User: The target is a CBS domain-containing protein from Actinomycetota.

Target sequence: MQEAYSACSGEKGIAREPLKKDTGKRELLVRDVMHLGVLTCKVDTPLCEVAQMMTDNKVHCVVVVDEVGEACGVISDLGLLQAYGRDIASMKAEDVLKGCTIAVQPTATVQEAVAEMTAKHVHHLVILGEHPLHRPVGILAASDIVREMAKGCR

Starting minibinder sequence: GKEDEPKKVILPEPHGEYQFNQPPKVFKELKKQLKEVLKKKEPNESNPIKYKDRSVFKLSSDPTVVVIETAKGKAMIMSREKAKQLIKLIEKV

A model of the two together, with the target as the first chain:
């Protein structure tokens, strides 16, 4: 049983350990298709600043971390829109986090990442650094995997 | 003076870009921090290279990952190769 990592709630999401495979079958890992790079903020970062980070850096999400840098959640542009019409000047990043972050490690297989994306209906997974700290190091987008699929099309 | 005016540096990323809008002297110090982090073995999250409110370090768990942390915990995380690219972009400013 695998559970995606959750730093912010008791809801289950599983990515406890990398799955090691010793088959004759070639399996791509998340690190083979991922790109490092992510913007992060703290749980108490004003929501206006999160919106500025997204706009200024042309990104669609920001990862929220706790005081030691572990991932607590993700604010996507769609997630931020749920605060439209509210007083976002008085809101913080944690006020729009509603559940567990779905995350993977670079050593997870692409198939495992696809299974998480499709089962949870998400287009992005947080890529976590290796043990013992689960720091975010990037975002794996469905488009990264689609781009890899496209390489086989000639 | 004119030499104190902020300059814009844009570092492309696959899912966006990182924008830096800083005076030249701030870029000079960022370049120093980045070069030192890439040159030395163990600047990490416990031993970052600091300048004012900016810390630059490599993750202890993965030294190919460079972190630039500024202003109350906002951070930009990038690959070692992107950090080298940023240095080159700063040198053109």
């Amino acid at each position: 049983m695998q559970e995606a990592y959750s730093a912010c709630s008791g809801e289950k999401g599983i990515a406890r350990e990398p799955l090691k495979k010793d088959t004759g079958k070639r399996e791509l890992l998340v690190r083979d298709v991922m790109h490092l790079g992510v913007l992060t903020c703290k749980v108490d970062t004003p929501l206006c600043e999160v919106a500025q980070m997204m706009t200024d850096n042309k990104v669609h999400c920001v990862v929220v971390v706790d005081e030691v840098g572990e991932a607590c959640g993700v604010i996507s542009d769609l997630g931020l829109l749920q605060a439209y019409g509210r007083d976002i000047a008085s809101m913080k990043a944690e006020d729009v986090l509603k559940g567990c972050t779905i995350a993977v490690q670079p050593t997870a297989t692409v198939q495992e990442a696809v299974a998480e994306m499709t089962a949870k209906h998400v287009h992005h997974l947080v890529i976590l650094g290796e043990h013992p700290l689960h720091r975010p190091v990037g975002i794996l987008a469905a488009s990264d995997i689609v781009r890899e699929m496209a390489k086989g099309c000639r | 003076g004119k030499e104190d005016e902020p300059k814009k540096v844009i570092l492309p990323e696959p899912h966006g870009e990182y924008q830096f809008n800083q005076p030249p002297k701030v870029f000079k110090e960022l370049k120093k921090q980045l070069k030192e982090v890439l040159k030395k073995k163990e600047p990490n999250e416990s031993n970052p290279i600091k300048y004012k409110d900016r810390s630059v370090f490599k993750l202890s768990s993965d030294p190919t990952v460079v972190v630039i942390e500024t202003a109350k915990g906002k951070a930009m995380i990038m690959s070692r190769e992107k950090a080298k690219q940023l240095i080159k972009l700063i040198e053109k400013v």

Every structure and effect discussed here is predicted, and none comes from a binding measurement.

What happens with E17L and K74W together in the binder?

Model: Binder E17 pairs its backbone with target N57, rests against N57 and K58, and forms a salt bridge with K58. Binder K74 lies against target M53 and E49, pairing with the latter's charge. The mutant is predicted to be strongly deleterious and has no reliable bound arrangement. Losing both salt bridges may contribute, but the swaps cannot be judged separately.

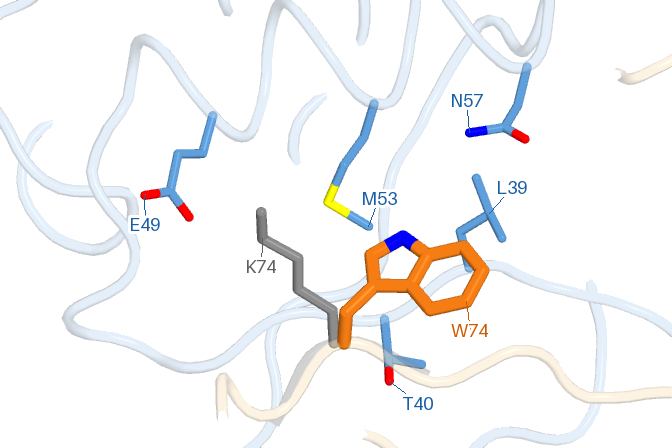
K74W is overlaid on the parent's pose near target E49 and M53, with the old side chain gray, the new one orange and target residues blue. These views use one predicted model apiece and draw its polar contacts as dashes; some don't hold up in repeat predictions, and the text doesn't count them.

User: What about E17N alone?

Model: This replaces the same glutamate beside target N57 and K58. It is predicted to be deleterious, and the binder's placement becomes uncertain. Asparagine may be too short to lie along those residues as glutamate does.

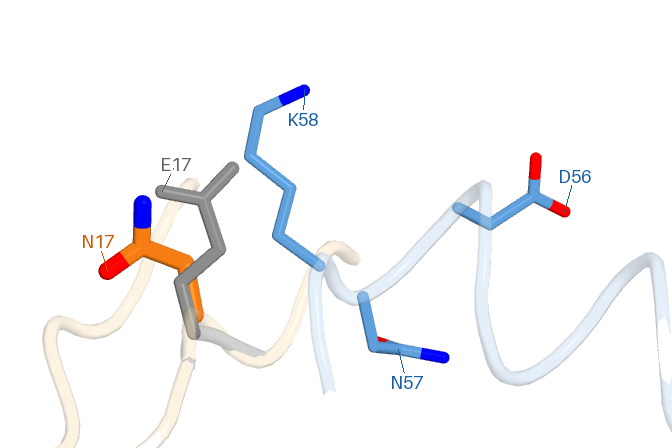
E17N is shown with target D56, N57 and K58.

User: And M78T?

Model: Binder M78 only grazes target G37. The prediction is deleterious, with no dependable pose. So faint a contact does not explain the result, though a short, branched side chain might alter packing around this binder strand.

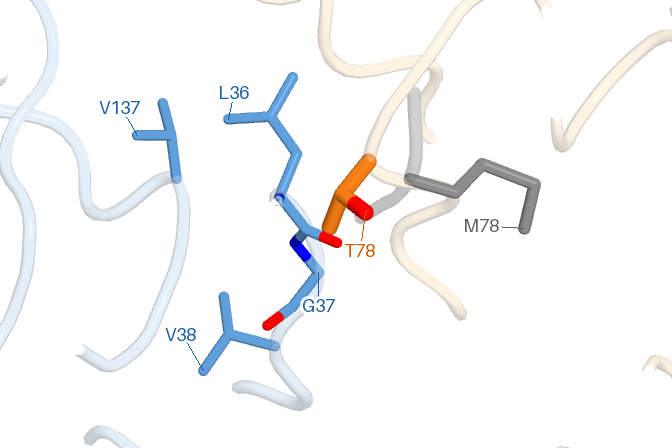
M78T is overlaid on the parent's pose near target L36, G37 and V38.

User: How does M76V fare with M78Q?

Model: Binder M76 rests on target L39, while M78 brushes target G37. Together the swaps are predicted to be strongly deleterious, leaving no trustworthy complex. Valine may fall short of L39, and glutamine makes the same face of the strand more polar, but either could be responsible.

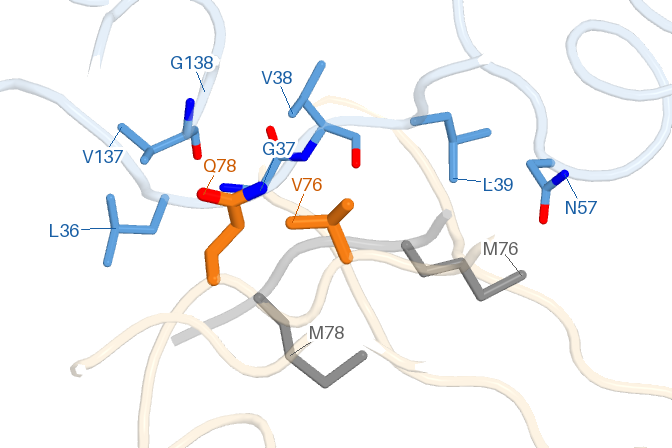
M76V and M78Q are overlaid on the parent's pose near target G37, V38 and L39.

User: What does P14L do?

Model: P14 sits in a binder loop against target H35. The swap is predicted to be neutral, so the starting design remains the parent sequence. Leucine touches H35 too, suggesting that this contact does not depend on the proline ring.

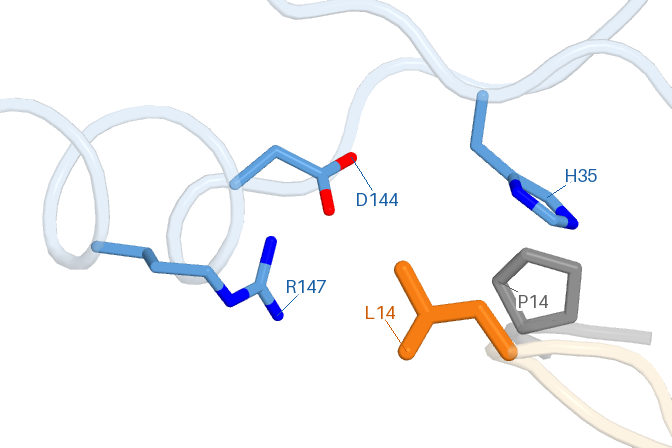
P14L is shown with target H35, D144 and R147.

User: What about E17W with T64F?

Model: Binder E17 has its salt bridge to target K58, and T64, in a binder loop, skims target L36. This mutant is predicted to be strongly beneficial and becomes the parent sequence. W17 keeps the backbone pairing with target N57, lies against N57 and K58, and adds a hydrogen bond to the backbone of target D56, while binder Q19 loses its own bond there. F64 still hardly reaches target L36, but binder P63 now settles against it. Better packing at either site could explain the gain, so neither swap gets sole credit.

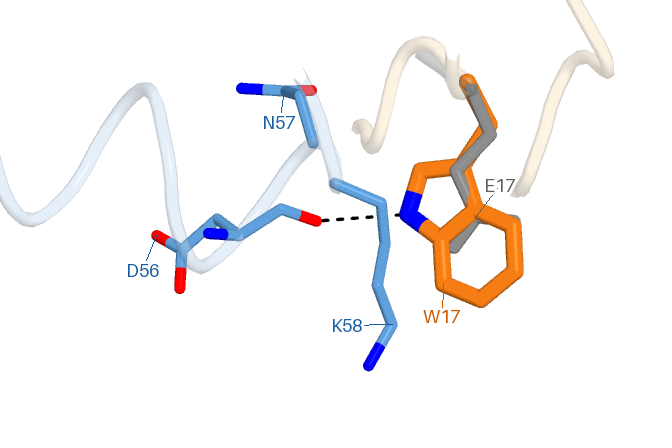
E17W is shown with target D56, N57 and K58.

User: And E45P with I77V?

Model: Binder E45 forms a salt bridge from a loop to target R135. Binder I77 pairs its backbone with target V38 and nestles against V38 and V137. The combination is predicted to be deleterious. P45 touches R135 without the charge pairing, and V77 keeps the contacts of isoleucine. Proline may constrain the loop, or the smaller valine may fill the hydrophobic patch less fully.

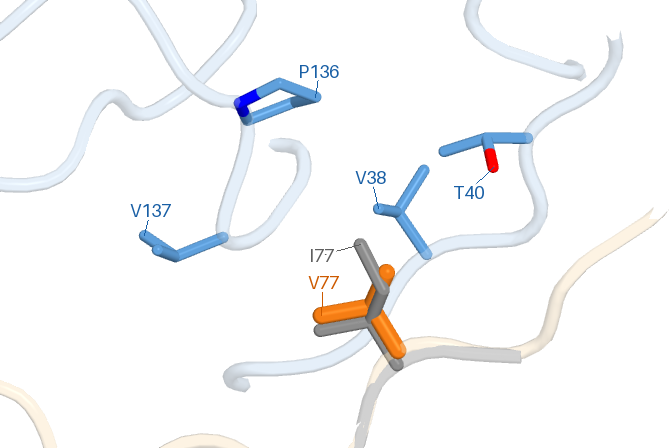
I77V is shown with target V38, T40, P136 and V137.

User: What comes of L59F with S79H?

Model: Binder L59 leans on target R135, and binder S79 on target L36, each from a strand. The predicted effect is strongly deleterious, and no clear binding pose emerges. Both replacements are bulkier, so crowding at either site is plausible.

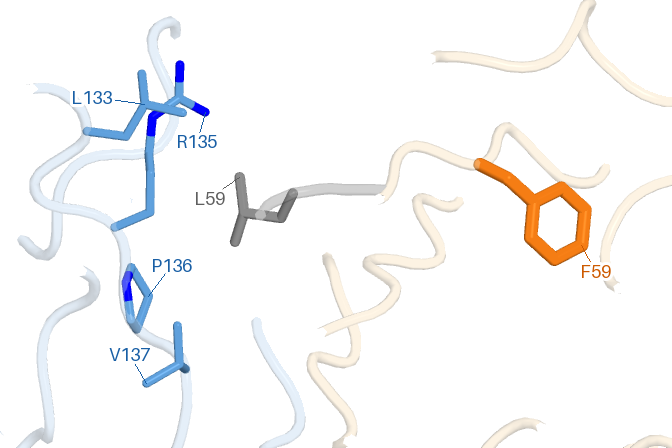
L59F is overlaid on the parent's pose near target R135, P136 and V137.

User: How about K74N?

Model: In the parent sequence, K74 touches target T45 and M53 and forms a salt bridge with target E49. The swap is predicted to be beneficial and is carried forward. N74 gives up the salt bridge, sits against target C41 and M53, and hydrogen bonds to T45. A compact amide seems to suit this partly polar site better than a long, flexible lysine.

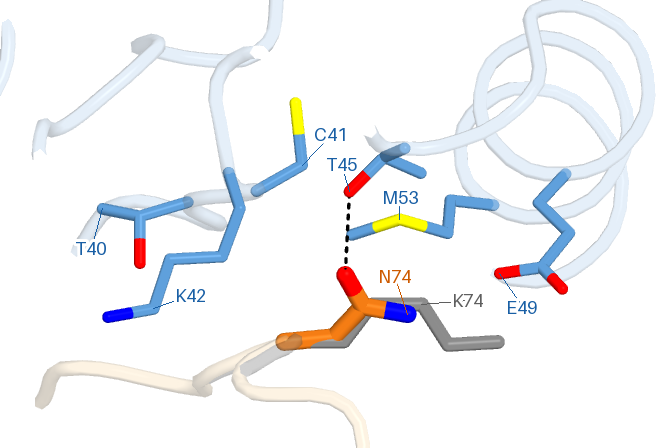
K74N is shown with target C41, T45, E49 and M53.

User: What does Q19I change?

Model: Binder Q19 currently hydrogen bonds through its backbone to target N57. Isoleucine here is predicted to be deleterious. The backbone bond survives, so the contacts offer no clear explanation. A purely hydrophobic side chain may be a poor neighbor for target D56 and N57.

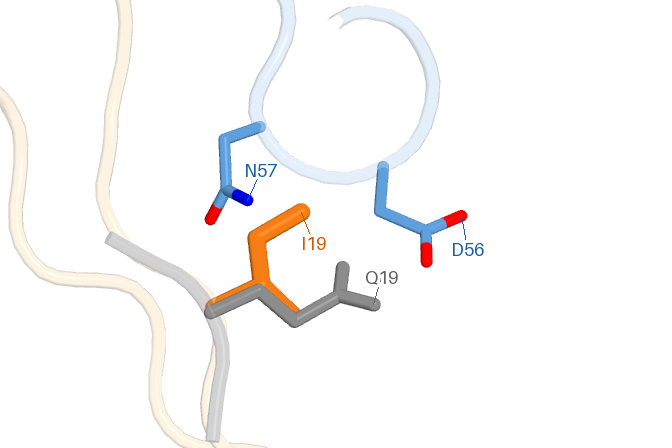
Q19I is shown with target D56 and N57.

User: And Q19T?

Model: The starting point is again Q19, with its backbone bond to target N57. The prediction is neutral, and the parent sequence keeps glutamine. T19 retains that bond and adds one to the backbone of target D56, while binder W17 loses its bond there, so the changes may cancel. Threonine is branched like isoleucine, which suggests that polarity matters more than shape here.

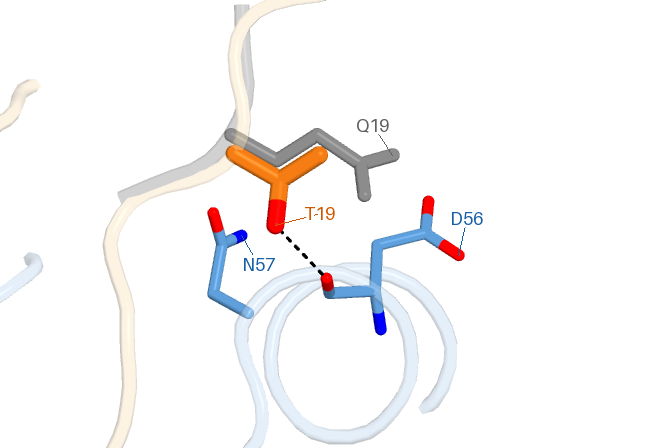
Q19T is shown beside target D56 and N57.

User: What happens with E45L and A75R?

Model: Binder E45 pairs with the charge of target R135, and binder A75 shares a backbone hydrogen bond with target T40. This mutant is predicted to be strongly deleterious and cannot be placed reliably on the target. A large arginine might disrupt the strand pairing, although removing the glutamate could also contribute.

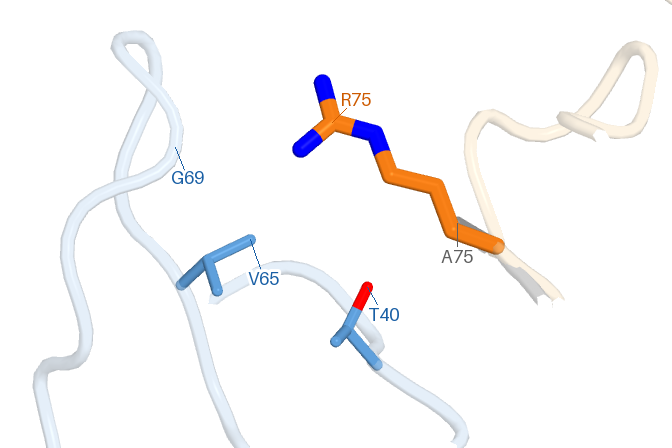
A75R is shown with the target's T40, V65 and G69.

User: What about W17Q?

Model: Binder W17 hydrogen bonds to the backbones of target D56 and N57 and lies along N57 and K58. Glutamine is predicted to be beneficial, and it joins the parent sequence. Q17 preserves all those contacts, while binder H15 gains packing against target I139 and D144, and binder Q19 against target D56. The aromatic ring therefore looks unnecessary, and a slimmer, uncharged side chain with enough reach may let its neighbors settle closer.

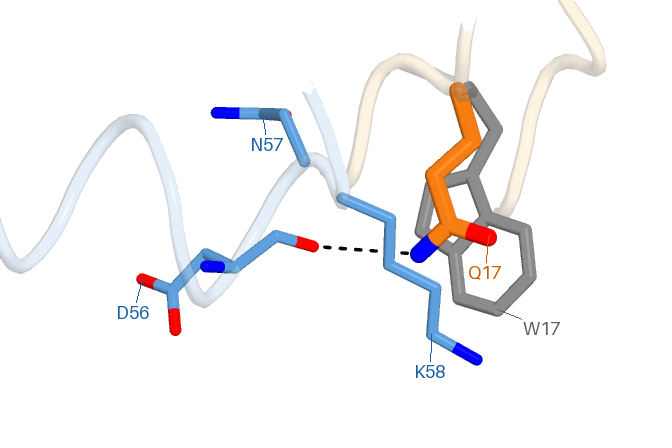
W17Q is shown with target D56, N57 and K58.

User: How do G16A and E69N fare together?

Model: Binder G16, in a loop, lightly brushes target N57, K58 and V59, while binder E69, in a strand, has no consistent target contact. The pair is predicted to be strongly deleterious, with the bound arrangement left unresolved. The loop may need glycine's small size or backbone freedom, but an effect of E69N on the binder's fold cannot be excluded.

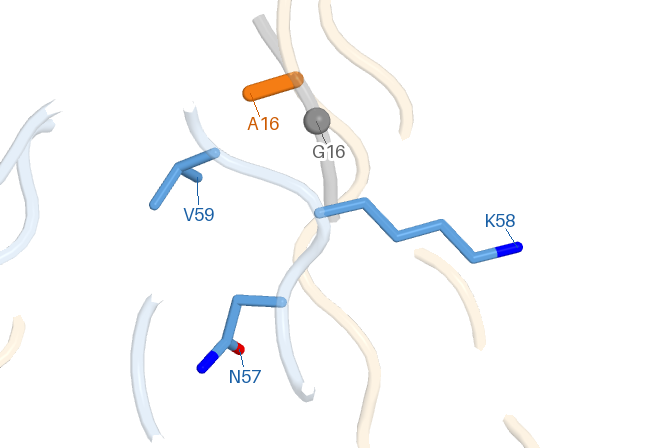
G16A is shown with target N57, K58 and V59.

User: And E45N by itself?

Model: Binder E45 still has its salt bridge to target R135. The swap is predicted to be neutral and is not kept. N45 scarcely reaches R135, and binder H15 loses its contact with target I139. The salt bridge thus appears dispensable, so the earlier losses involving position 45 more likely reflect proline or leucine specifically, or the accompanying swaps.

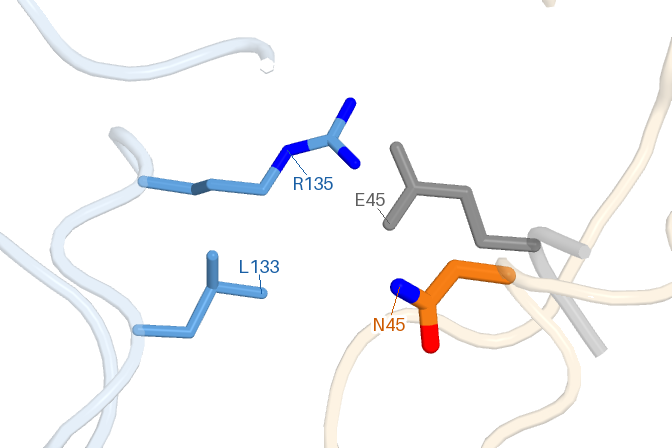
E45N is shown with target L133 and R135.

User: Which design comes out best overall?

Model: It carries E17Q, T64F and K74N, which together are predicted to be strongly beneficial relative to the start.

Its sequence is: GKEDEPKKVILPEPHGQYQFNQPPKVFKELKKQLKEVLKKKEPNESNPIKYKDRSVFKLSSDPFVVVIETAKGNAMIMSREKAKQLIKLIEKV

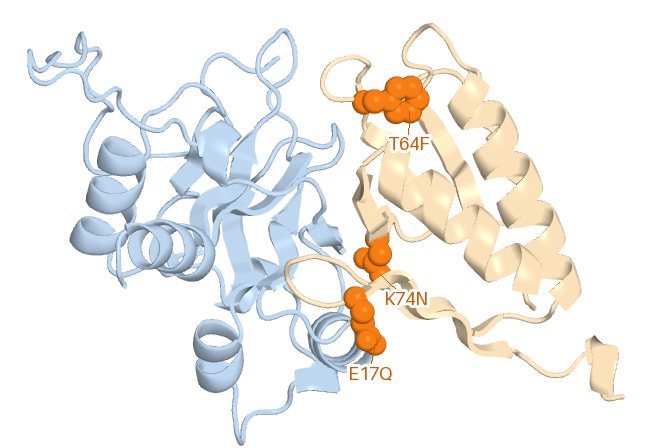
The whole final complex shows the target in pale blue and the binder in pale orange, with side chains that differ from the start as orange spheres.

User: What does this target want from a binder?

Model: The predictions favor backbone pairing, with binder A75 and I77 bonded to target T40 and V38, and binder Q17 and Q19 to target N57. Hydrophobic contacts surround it: binder Y18 and M76 cover target L39, binder V65 and I77 meet target V137, and binder P63 joins S79 against target L36. Binder Y18 also hydrogen bonds to the backbone of target V38, and binder H15 to target D144.

Uncharged polar side chains are favored at two binder sites: glutamine at 17, where the shorter asparagine fares poorly, and asparagine at 74, which in the final design hydrogen bonds to target T45 and E49. Binder position 19 appears to prefer a polar residue, 14 accepts proline or leucine, and the contribution of F64 alone is unknown. Binder E45 and K72 form salt bridges with target R135 and E49, though the first seems optional.

The predictions argue against isoleucine at binder position 19 and threonine at 78. They also suggest caution about adding bulk at 16, 59, 74, 75 or 79 and about trimming 76 or 77, although that evidence comes only from paired swaps.